Target: a HEPN domain-containing protein from Streptosporangiales.

Target sequence: MALDVGRAQLRASFTIHTKAAQSMGEGPPTALLLFYGVECGLKAALLGRRSLRSTAQLPEEFRNHDLYGMAKELRLPPHICGRMQRCASHNQSGKPVEFRDLHQAWRYGHALRKEHEKQALTVLRDLLDWCRQELRA

Starting minibinder sequence: SSKEAKEQLAKDTAELAKKIEERGEVTKEDKKAADRLLKRIGRLFGKKAETQVAHLEEVLDSPIELSAEQLVALLEMIVAIIRVLMKQQ

Predicted structure:
Amino acid sequence: MALDVGRAQLRASFTIHTKAAQSMGEGPPTALLLFYGVECGLKAALLGRRSLRSTAQLPEEFRNHDLYGMAKELRLPPHICGRMQRCASHNQSGKPVEFRDLHQAWRYGHALRKEHEKQALTVLRDLLDWCRQELRA
Amino acid sequence: SSKEAKEQLAKDTAELAKKIEERGEVTKEDKKAADRLLKRIGRLFGKKAETQVAHLEEVLDSPIELSAEQLVALLEMIVAIIRVLMKQQ
């Protein structure tokens, strides 16, 4: 289904993922669903603005987890786009995690520096709010 | 029929969520049951559910333990997915 996910399905997935995240409290499972929910919202907005029917019609650079690239293409405000920064690992000798890869860190329980993680989650919630307005969800 | 199987899946999922909510804790059997319910979604809805099933499998397969509240929320998410996908067919 990755080749032909329609706009309506993405809008529904956006709502379902973000509603579940609101019910789960804090933690990596919540962050993971929030990340995927926002991804669905941004892709739905891209399809809407380009009058495309499904993700199979999106350029390859938007069929991935690069939320920054999608936000830039959608012309989200610079103060939101600029906050999609990489997160340092909790262990300072560890490799930083790029924003597009945060879902992997949360999926596998990789510890992030708390202030960076908090900022990333705040940005994700700002992106969620933008998607709600754009999709009128 | 296929419609009856999808409706029963939603009922089974809601029943598990209620059981976990009343008990207030998660057992290994609950995680296995949730995984089986998710696999039933994949069988009944095919490619239309593929992305959502993958996202939920990532949460269930995570080494991070889920609280009862979190698992109930995921099961309610599964019910919502079923309802949405049934309307699209």
């Amino acid at each position: 289904m990755a080749l032909d996910v329609g706009r309506a399905q993405l809008r529904a997935s956006f709502t379902i993922h973000t509603k579940a995240a609101q019910s789960m409290g804090e933690g990596p499972p919540t962050a993971l669903l929030l990340f995927y929910g926002v991804e669905c919202g941004l892709k739905a907005a891209l399809l809407g603005r380009r009058s495309l029917r499904s993700t199979a019609q999106l350029p390859e650079e938007f069929r991935n987890h690069d939320l920054y690239g999608m936000a830039k293409e959608l012309r989200l405000p610079p103060h939101i786009c600029g906050r999609m920064q990489r997160c340092a690992s909790h262990n300072q000798s560890g490799k930083p995690v790029e924003f597009r890869d945060l879902h992997q860190a949360w999926r596998y329980g990789h510890a992030l520096r708390k202030e960076h993680e908090k900022q990333a989650l705040t940005v994700l919630r700002d992106l969620l709010d933008w998607c709600r307005q754009e999709l009128r969800a | 029929s296929s419609k009856e199987a999808k409706e029963q899946l939603a009922k089974d999922t809601a029943e598990l969520a209620k059981k976990i909510e009343e008990r207030g804790e998660v057992t290994k059997e609950d995680k296995k049951a949730a995984d089986r319910l998710l696999k039933r979604i994949g069988r009944l809805f095919g490619k239309k559910a593929e992305t959502q099933v993958a996202h939920l499998e990532e949460v269930l397969d995570s080494p991070i333990e889920l609280s009862a509240e979190q698992l109930v929320a995921l099961l309610e998410m599964i019910v919502a997915i079923i309802r949405v996908l049934m309307k699209q067919q």

All structures and binding effects described here are model predictions, not experimental findings.

## Design 1: H55→Q

With H55→Q in helix 3, the binder was predicted to bind more loosely than the parent sequence. Its H55 had hydrogen-bonded to target H17 and rested against target Y36, and glutamine did both too. Binder V59 lost contact with target L33, but the contacts at position 55 itself did not explain the decline.

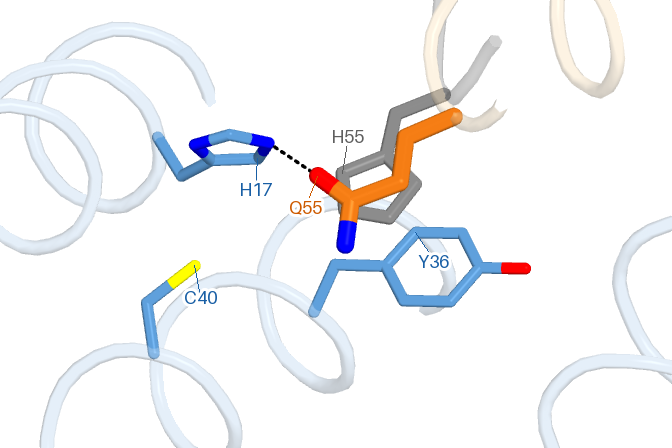
H55→Q, with the old side chain in gray, the new one in orange, and target H17, Y36 and C40 in blue. These views use one predicted model apiece and draw its polar contacts as dashes; some don't hold up in repeat predictions, and the text doesn't count them.

## Design 2: E58→M

Predicted affinity after E58→M in helix 3 turned out much lower. The glutamate had lain against target Y36 and R107, forming a hydrogen bond with the tyrosine and a salt bridge with the arginine. Methionine kept the packing but neither polar interaction, which suggested that the carboxylate mattered. Binder V59, I64 and Q70 also lost interactions.

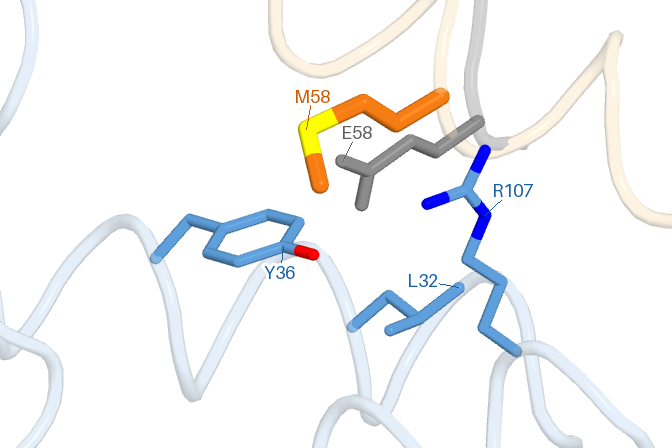
E58→M beside target L32, Y36 and R107.

## Design 3: E58→W + M77→V

Introducing E58→W + M77→V sharply lowered the computed affinity, and the binder could not be placed reliably. Tryptophan removed the charge facing target R107, while valine shortened a helix 4 side chain that had reached target I16, H17, A20 and L33. Either change could have been responsible.

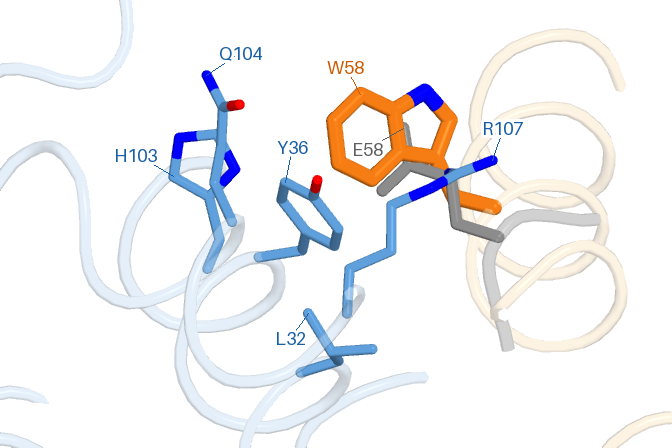
E58→W with target L32, Y36, H103, Q104 and R107.

## Design 4: E58→D + D61→K

For E58→D + D61→K, both in helix 3, modelled binding got much worse. Aspartate preserved the glutamate's interactions, and binder T51 and H55 gained packing against target V5 and H17, respectively. Binder D61 had made no lasting contact, whereas K61 grazed target R107, possibly bringing like charges too close.

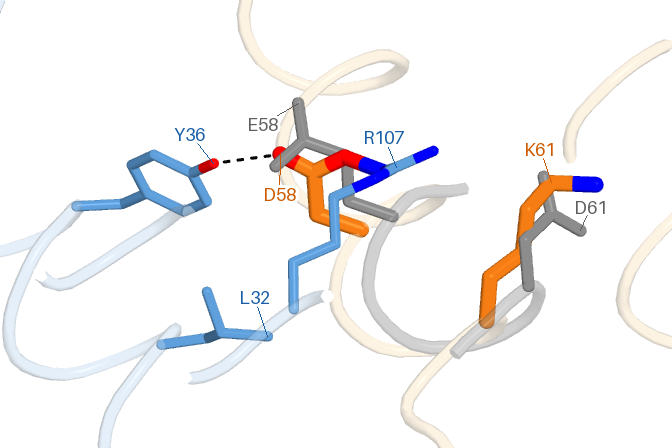
E58→D + D61→K near target L32, Y36 and R107.

## Design 5: E58→L

The E58→L binder was expected to bind far more loosely than the parent sequence, and it yielded no dependable structure of the complex. Leucine, like methionine, cannot hydrogen-bond to target Y36 through its side chain or pair with the charge of target R107, a likely reason for the loss.

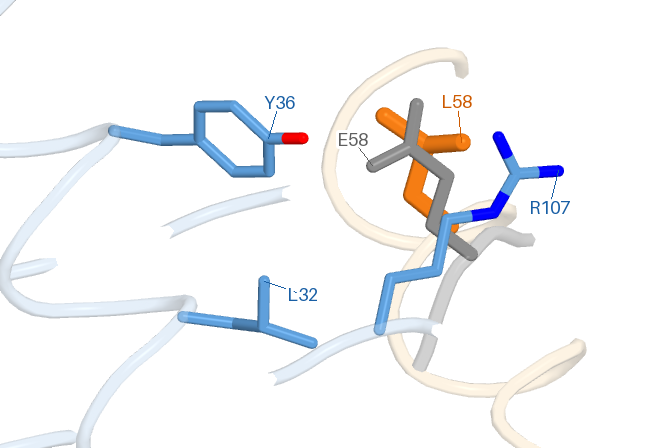
E58→L alongside target L32, Y36 and R107.

## Design 6: E58→D

Computed affinity following E58→D alone came out higher, and this design became the parent sequence. The shorter acid kept the hydrogen bond to target Y36, the salt bridge to target R107 and the packing against both, while binder H55 now also nestled against target H17. Aspartate may have presented the same charge with less flexibility. The result also singled out D61→K as the harmful change in design 4.

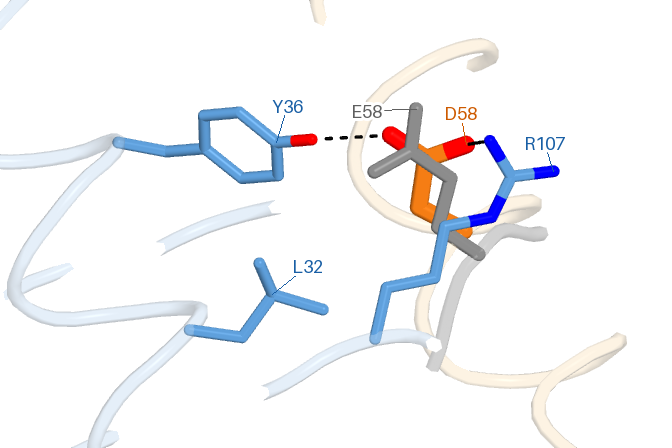
E58→D with target L32, Y36 and R107.

## Design 7: H55→Q

Putting H55→Q into the D58 parent sequence greatly reduced its predicted affinity. Glutamine still hydrogen-bonded to target H17 and touched target Y36, but the newly gained packing against H17 disappeared. Since glutamine had also cost something before that packing existed, the flat, rigid histidine ring probably suited the site more generally.

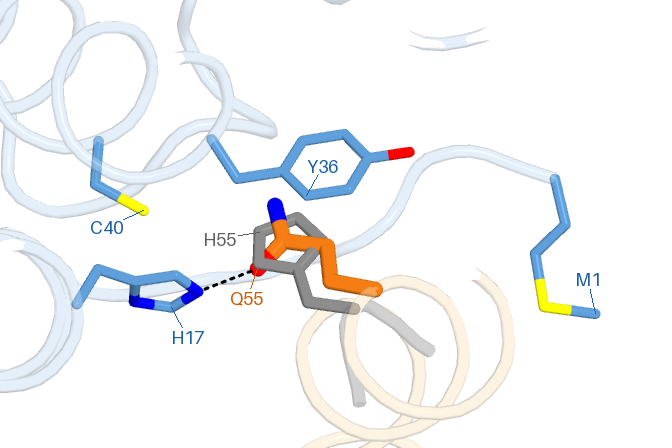
H55→Q among target M1, H17, Y36 and C40.

## Design 8: K48→R + H55→Q

With K48→R + H55→Q, predicted binding became much weaker. Binder position 48, in helix 3, hydrogen-bonded to target Q9 through its backbone, so arginine left that bond intact. Q55 again gave up the packing against target H17, and binder L74 parted from target M24. Arginine did not make up for the missing histidine.

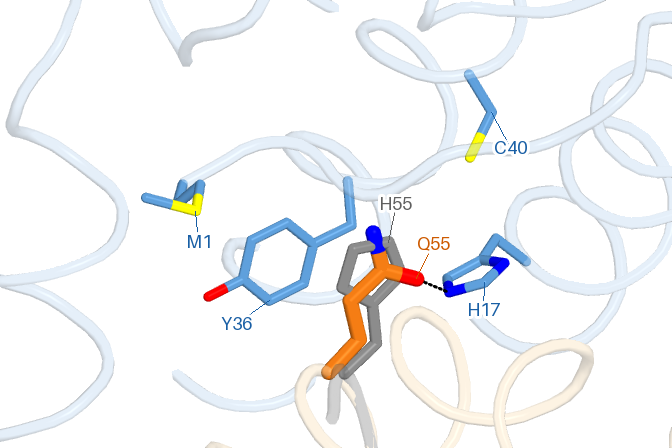
H55→Q beside target M1, H17, Y36 and C40.

## Design 9: H55→I + S62→T

The design carrying H55→I + S62→T was modelled as a far looser binder than the parent sequence, and its position on the target was uncertain. Isoleucine had no polar group to offer target H17. Threonine kept a hydroxyl but added a methyl group in the loop, where binder S62 had hydrogen-bonded to the backbone of target R107. The two effects could not be separated.

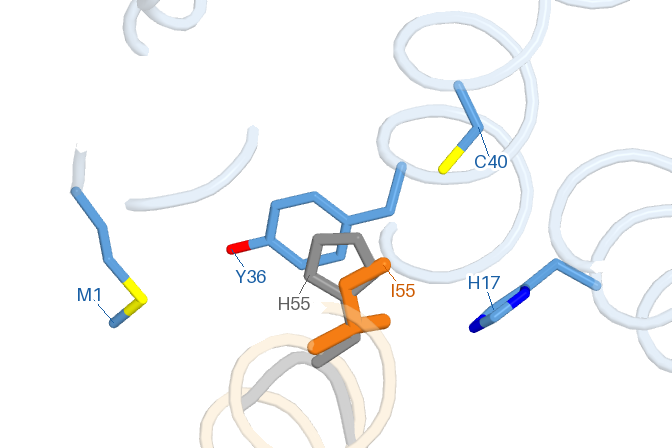
H55→I with target M1, H17, Y36 and C40.

## Design 10: H55→L

Expected affinity after H55→L was far lower, again without a trustworthy bound structure. Leucine offered hydrophobic bulk but neither a flat ring for target Y36 nor a hydrogen bond for target H17. Together with the glutamine designs, this suggested that the site needed both shape and polarity.

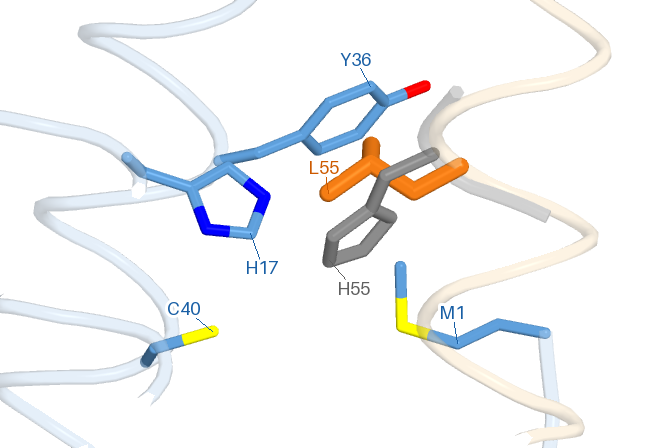
H55→L laid onto the parent sequence's pose, with target M1, H17, Y36 and C40.

## Design 11: Q52→S + V53→L

Introducing Q52→S + V53→L into helix 3 raised the predicted affinity, and both changes joined D58 in the parent sequence. Binder Q52 had hydrogen-bonded to target S13, whereas serine only brushed target Q9 and S13. Neither residue at position 53 engaged the target steadily, and binder L74 lost contact with target M24.

The contacts did not explain the gain. Leucine generally suits helices better than valine and may have steadied this one, but neither change was tested alone.

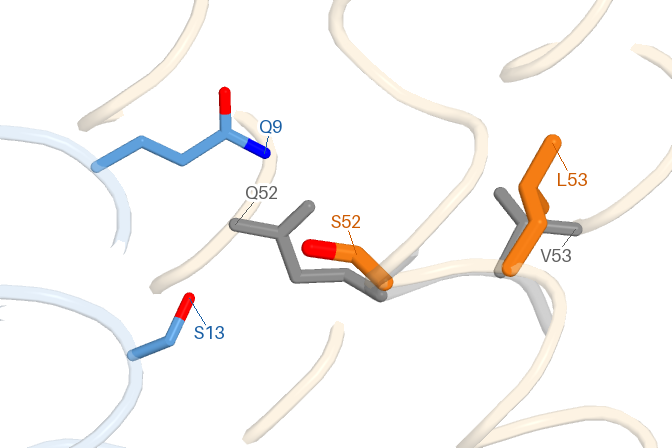
Q52→S + V53→L with target Q9 and S13.

## Design 12: A34→V + H55→Q

When it came to A34→V + H55→Q, computed binding got much worse. Binder position 34, in helix 2, had no stable target contact before or after. Q55 kept all of the histidine's contacts, including packing against target H17, so losing that packing could not be the whole explanation for the glutamine designs. In helix 4, Q70 lost its hydrogen bond to the backbone of target M24, and A73 lost contact with target S23.

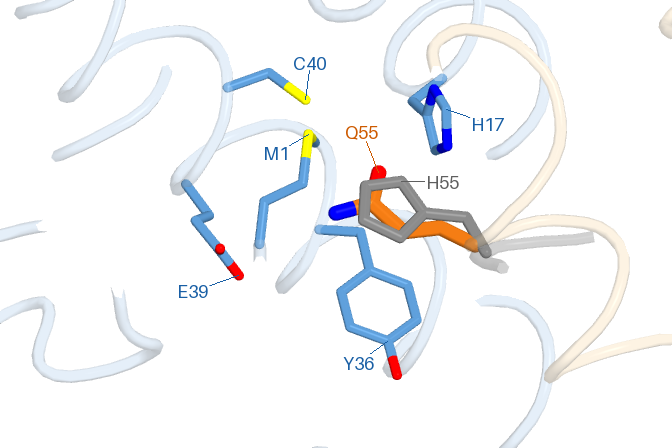
H55→Q near target H17, Y36, E39 and C40.

## Design 13: H55→Q + L71→Y

With H55→Q + L71→Y, the binder was predicted to hold far less tightly than the parent sequence. Its L71, in helix 4, had not consistently touched the target. Tyrosine might have disturbed the binder's own packing, but no reliable complex emerged, and its effect could not be distinguished from that of replacing H55.

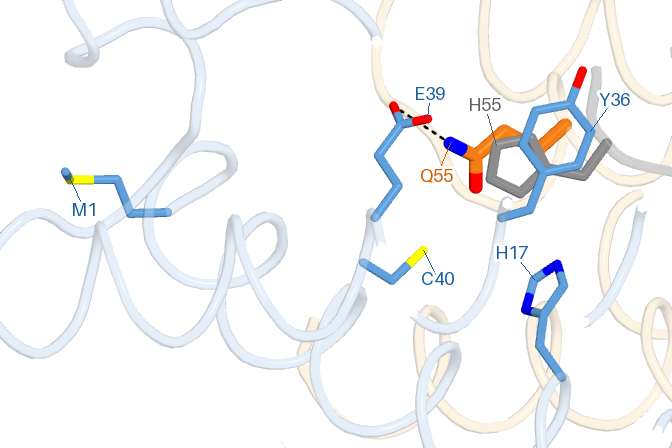
H55→Q alongside target H17, Y36, E39 and C40.

## Design 14: R43→K + H55→Q

Modelled affinity following R43→K + H55→Q turned out much lower. The helix 2 change kept a positive charge at a position with no persistent target contact. Q55 held the hydrogen bond to target H17 but no longer packed against it. Binder S62 gained packing against target R107, while Q70 and A73 lost the same interactions as in design 12.

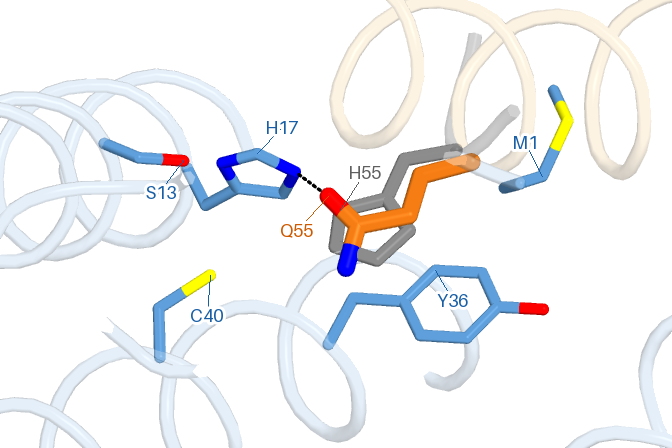
H55→Q with target S13, H17, Y36 and C40.

## Design 15: H55→Q

Making H55→Q alone in the current parent sequence cut its predicted affinity steeply. The contacts changed just as in design 14, so glutamine was enough to produce those shifts without R43→K. The losses at target S23 and M24 suggested that binder H55 helped to seat helix 4 as well as its own helix.

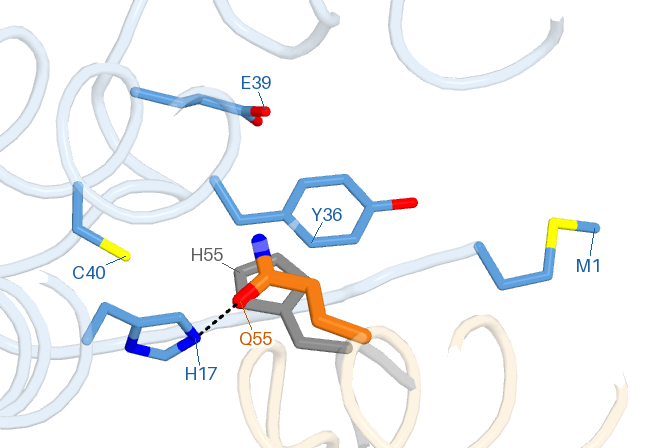
H55→Q among target H17, Y36, E39 and C40.

## Design 16: S52→V + H55→Q

For S52→V + H55→Q, expected binding weakened greatly. Serine had skimmed target Q9 and S13, and valine made similarly faint contact with target S13 and H17. Q55 once more lost the packing against target H17. Because H55→Q alone was so costly, this design said little about valine.

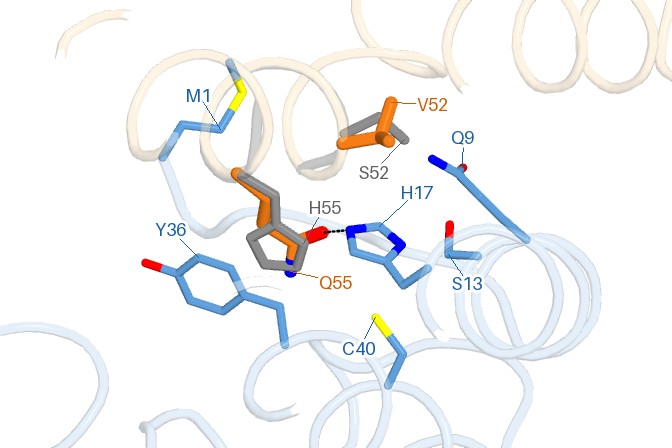
S52→V + H55→Q beside target Q9, S13, H17 and Y36.

## Design 17: H55→Q + I64→G

The H55→Q + I64→G design was computed to bind far more loosely than the parent sequence. Q55 stopped packing against target H17, and glycine removed the loop side chain that had covered target P28, P29 and G109. The binder shifted, losing the hydrogen bonds from S62 and Q70 to the target backbone and the contact of A73 with target S23.

A new hydrogen bond from binder S52 to target S13 and packing of binder V84 against target I16 did not compensate. I64 may have anchored the loop, though its share of the loss was not isolated.

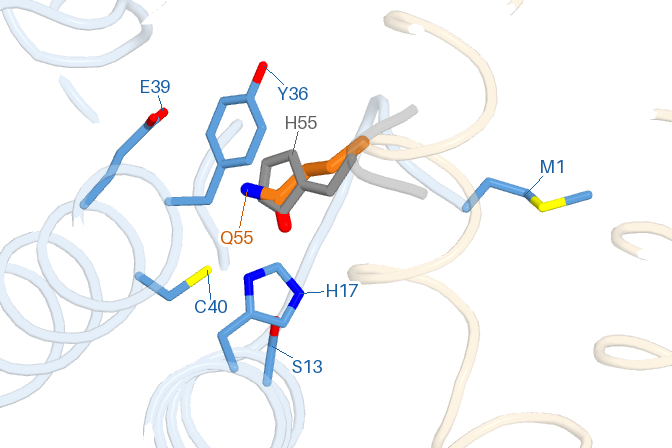
H55→Q near target S13, H17, Y36, E39 and C40.

## The best design

Design 11, carrying Q52→S + V53→L + E58→D, was the best overall. It was predicted to bind far better than the starting sequence, and its interface was modelled with confidence.

Final sequence: SSKEAKEQLAKDTAELAKKIEERGEVTKEDKKAADRLLKRIGRLFGKKAETSLAHLEDVLDSPIELSAEQLVALLEMIVAIIRVLMKQQ

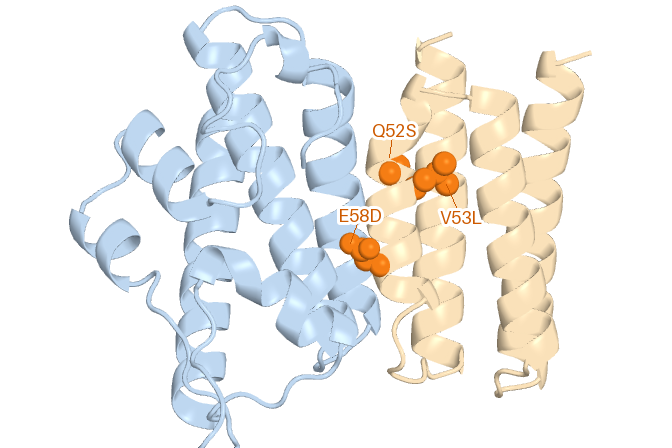
The final complex, with the target in pale blue, the binder in pale orange and the side chains that differ from the start as orange spheres.

## What this target wants from a binder

The predictions favored histidine at binder position 55, against target H17 and Y36, and an acid at 58, preferably aspartate, to engage target Y36 and R107. They also favored S52 and L53 as a pair.

Hydrophobic side chains carried much of the remaining modelled interface. Binder V59 met target L32 and L33, binder P63 met target Y108, and binder I64 and L66 covered target P29. In helix 4, M77, A80 and I81 gathered around target I16. Binder S62 and Q70 added hydrogen bonds to the target backbone. None of these positions was varied alone, so the case for keeping them rested on their contacts.

The predictions argued against glutamine or an aliphatic residue at 55, a nonpolar residue at 58, and lysine at 61 near target R107. Keeping a hydrogen bond was not enough: Q55 retained one in every reliable structure, yet every design carrying it was predicted to bind less well than its parent sequence.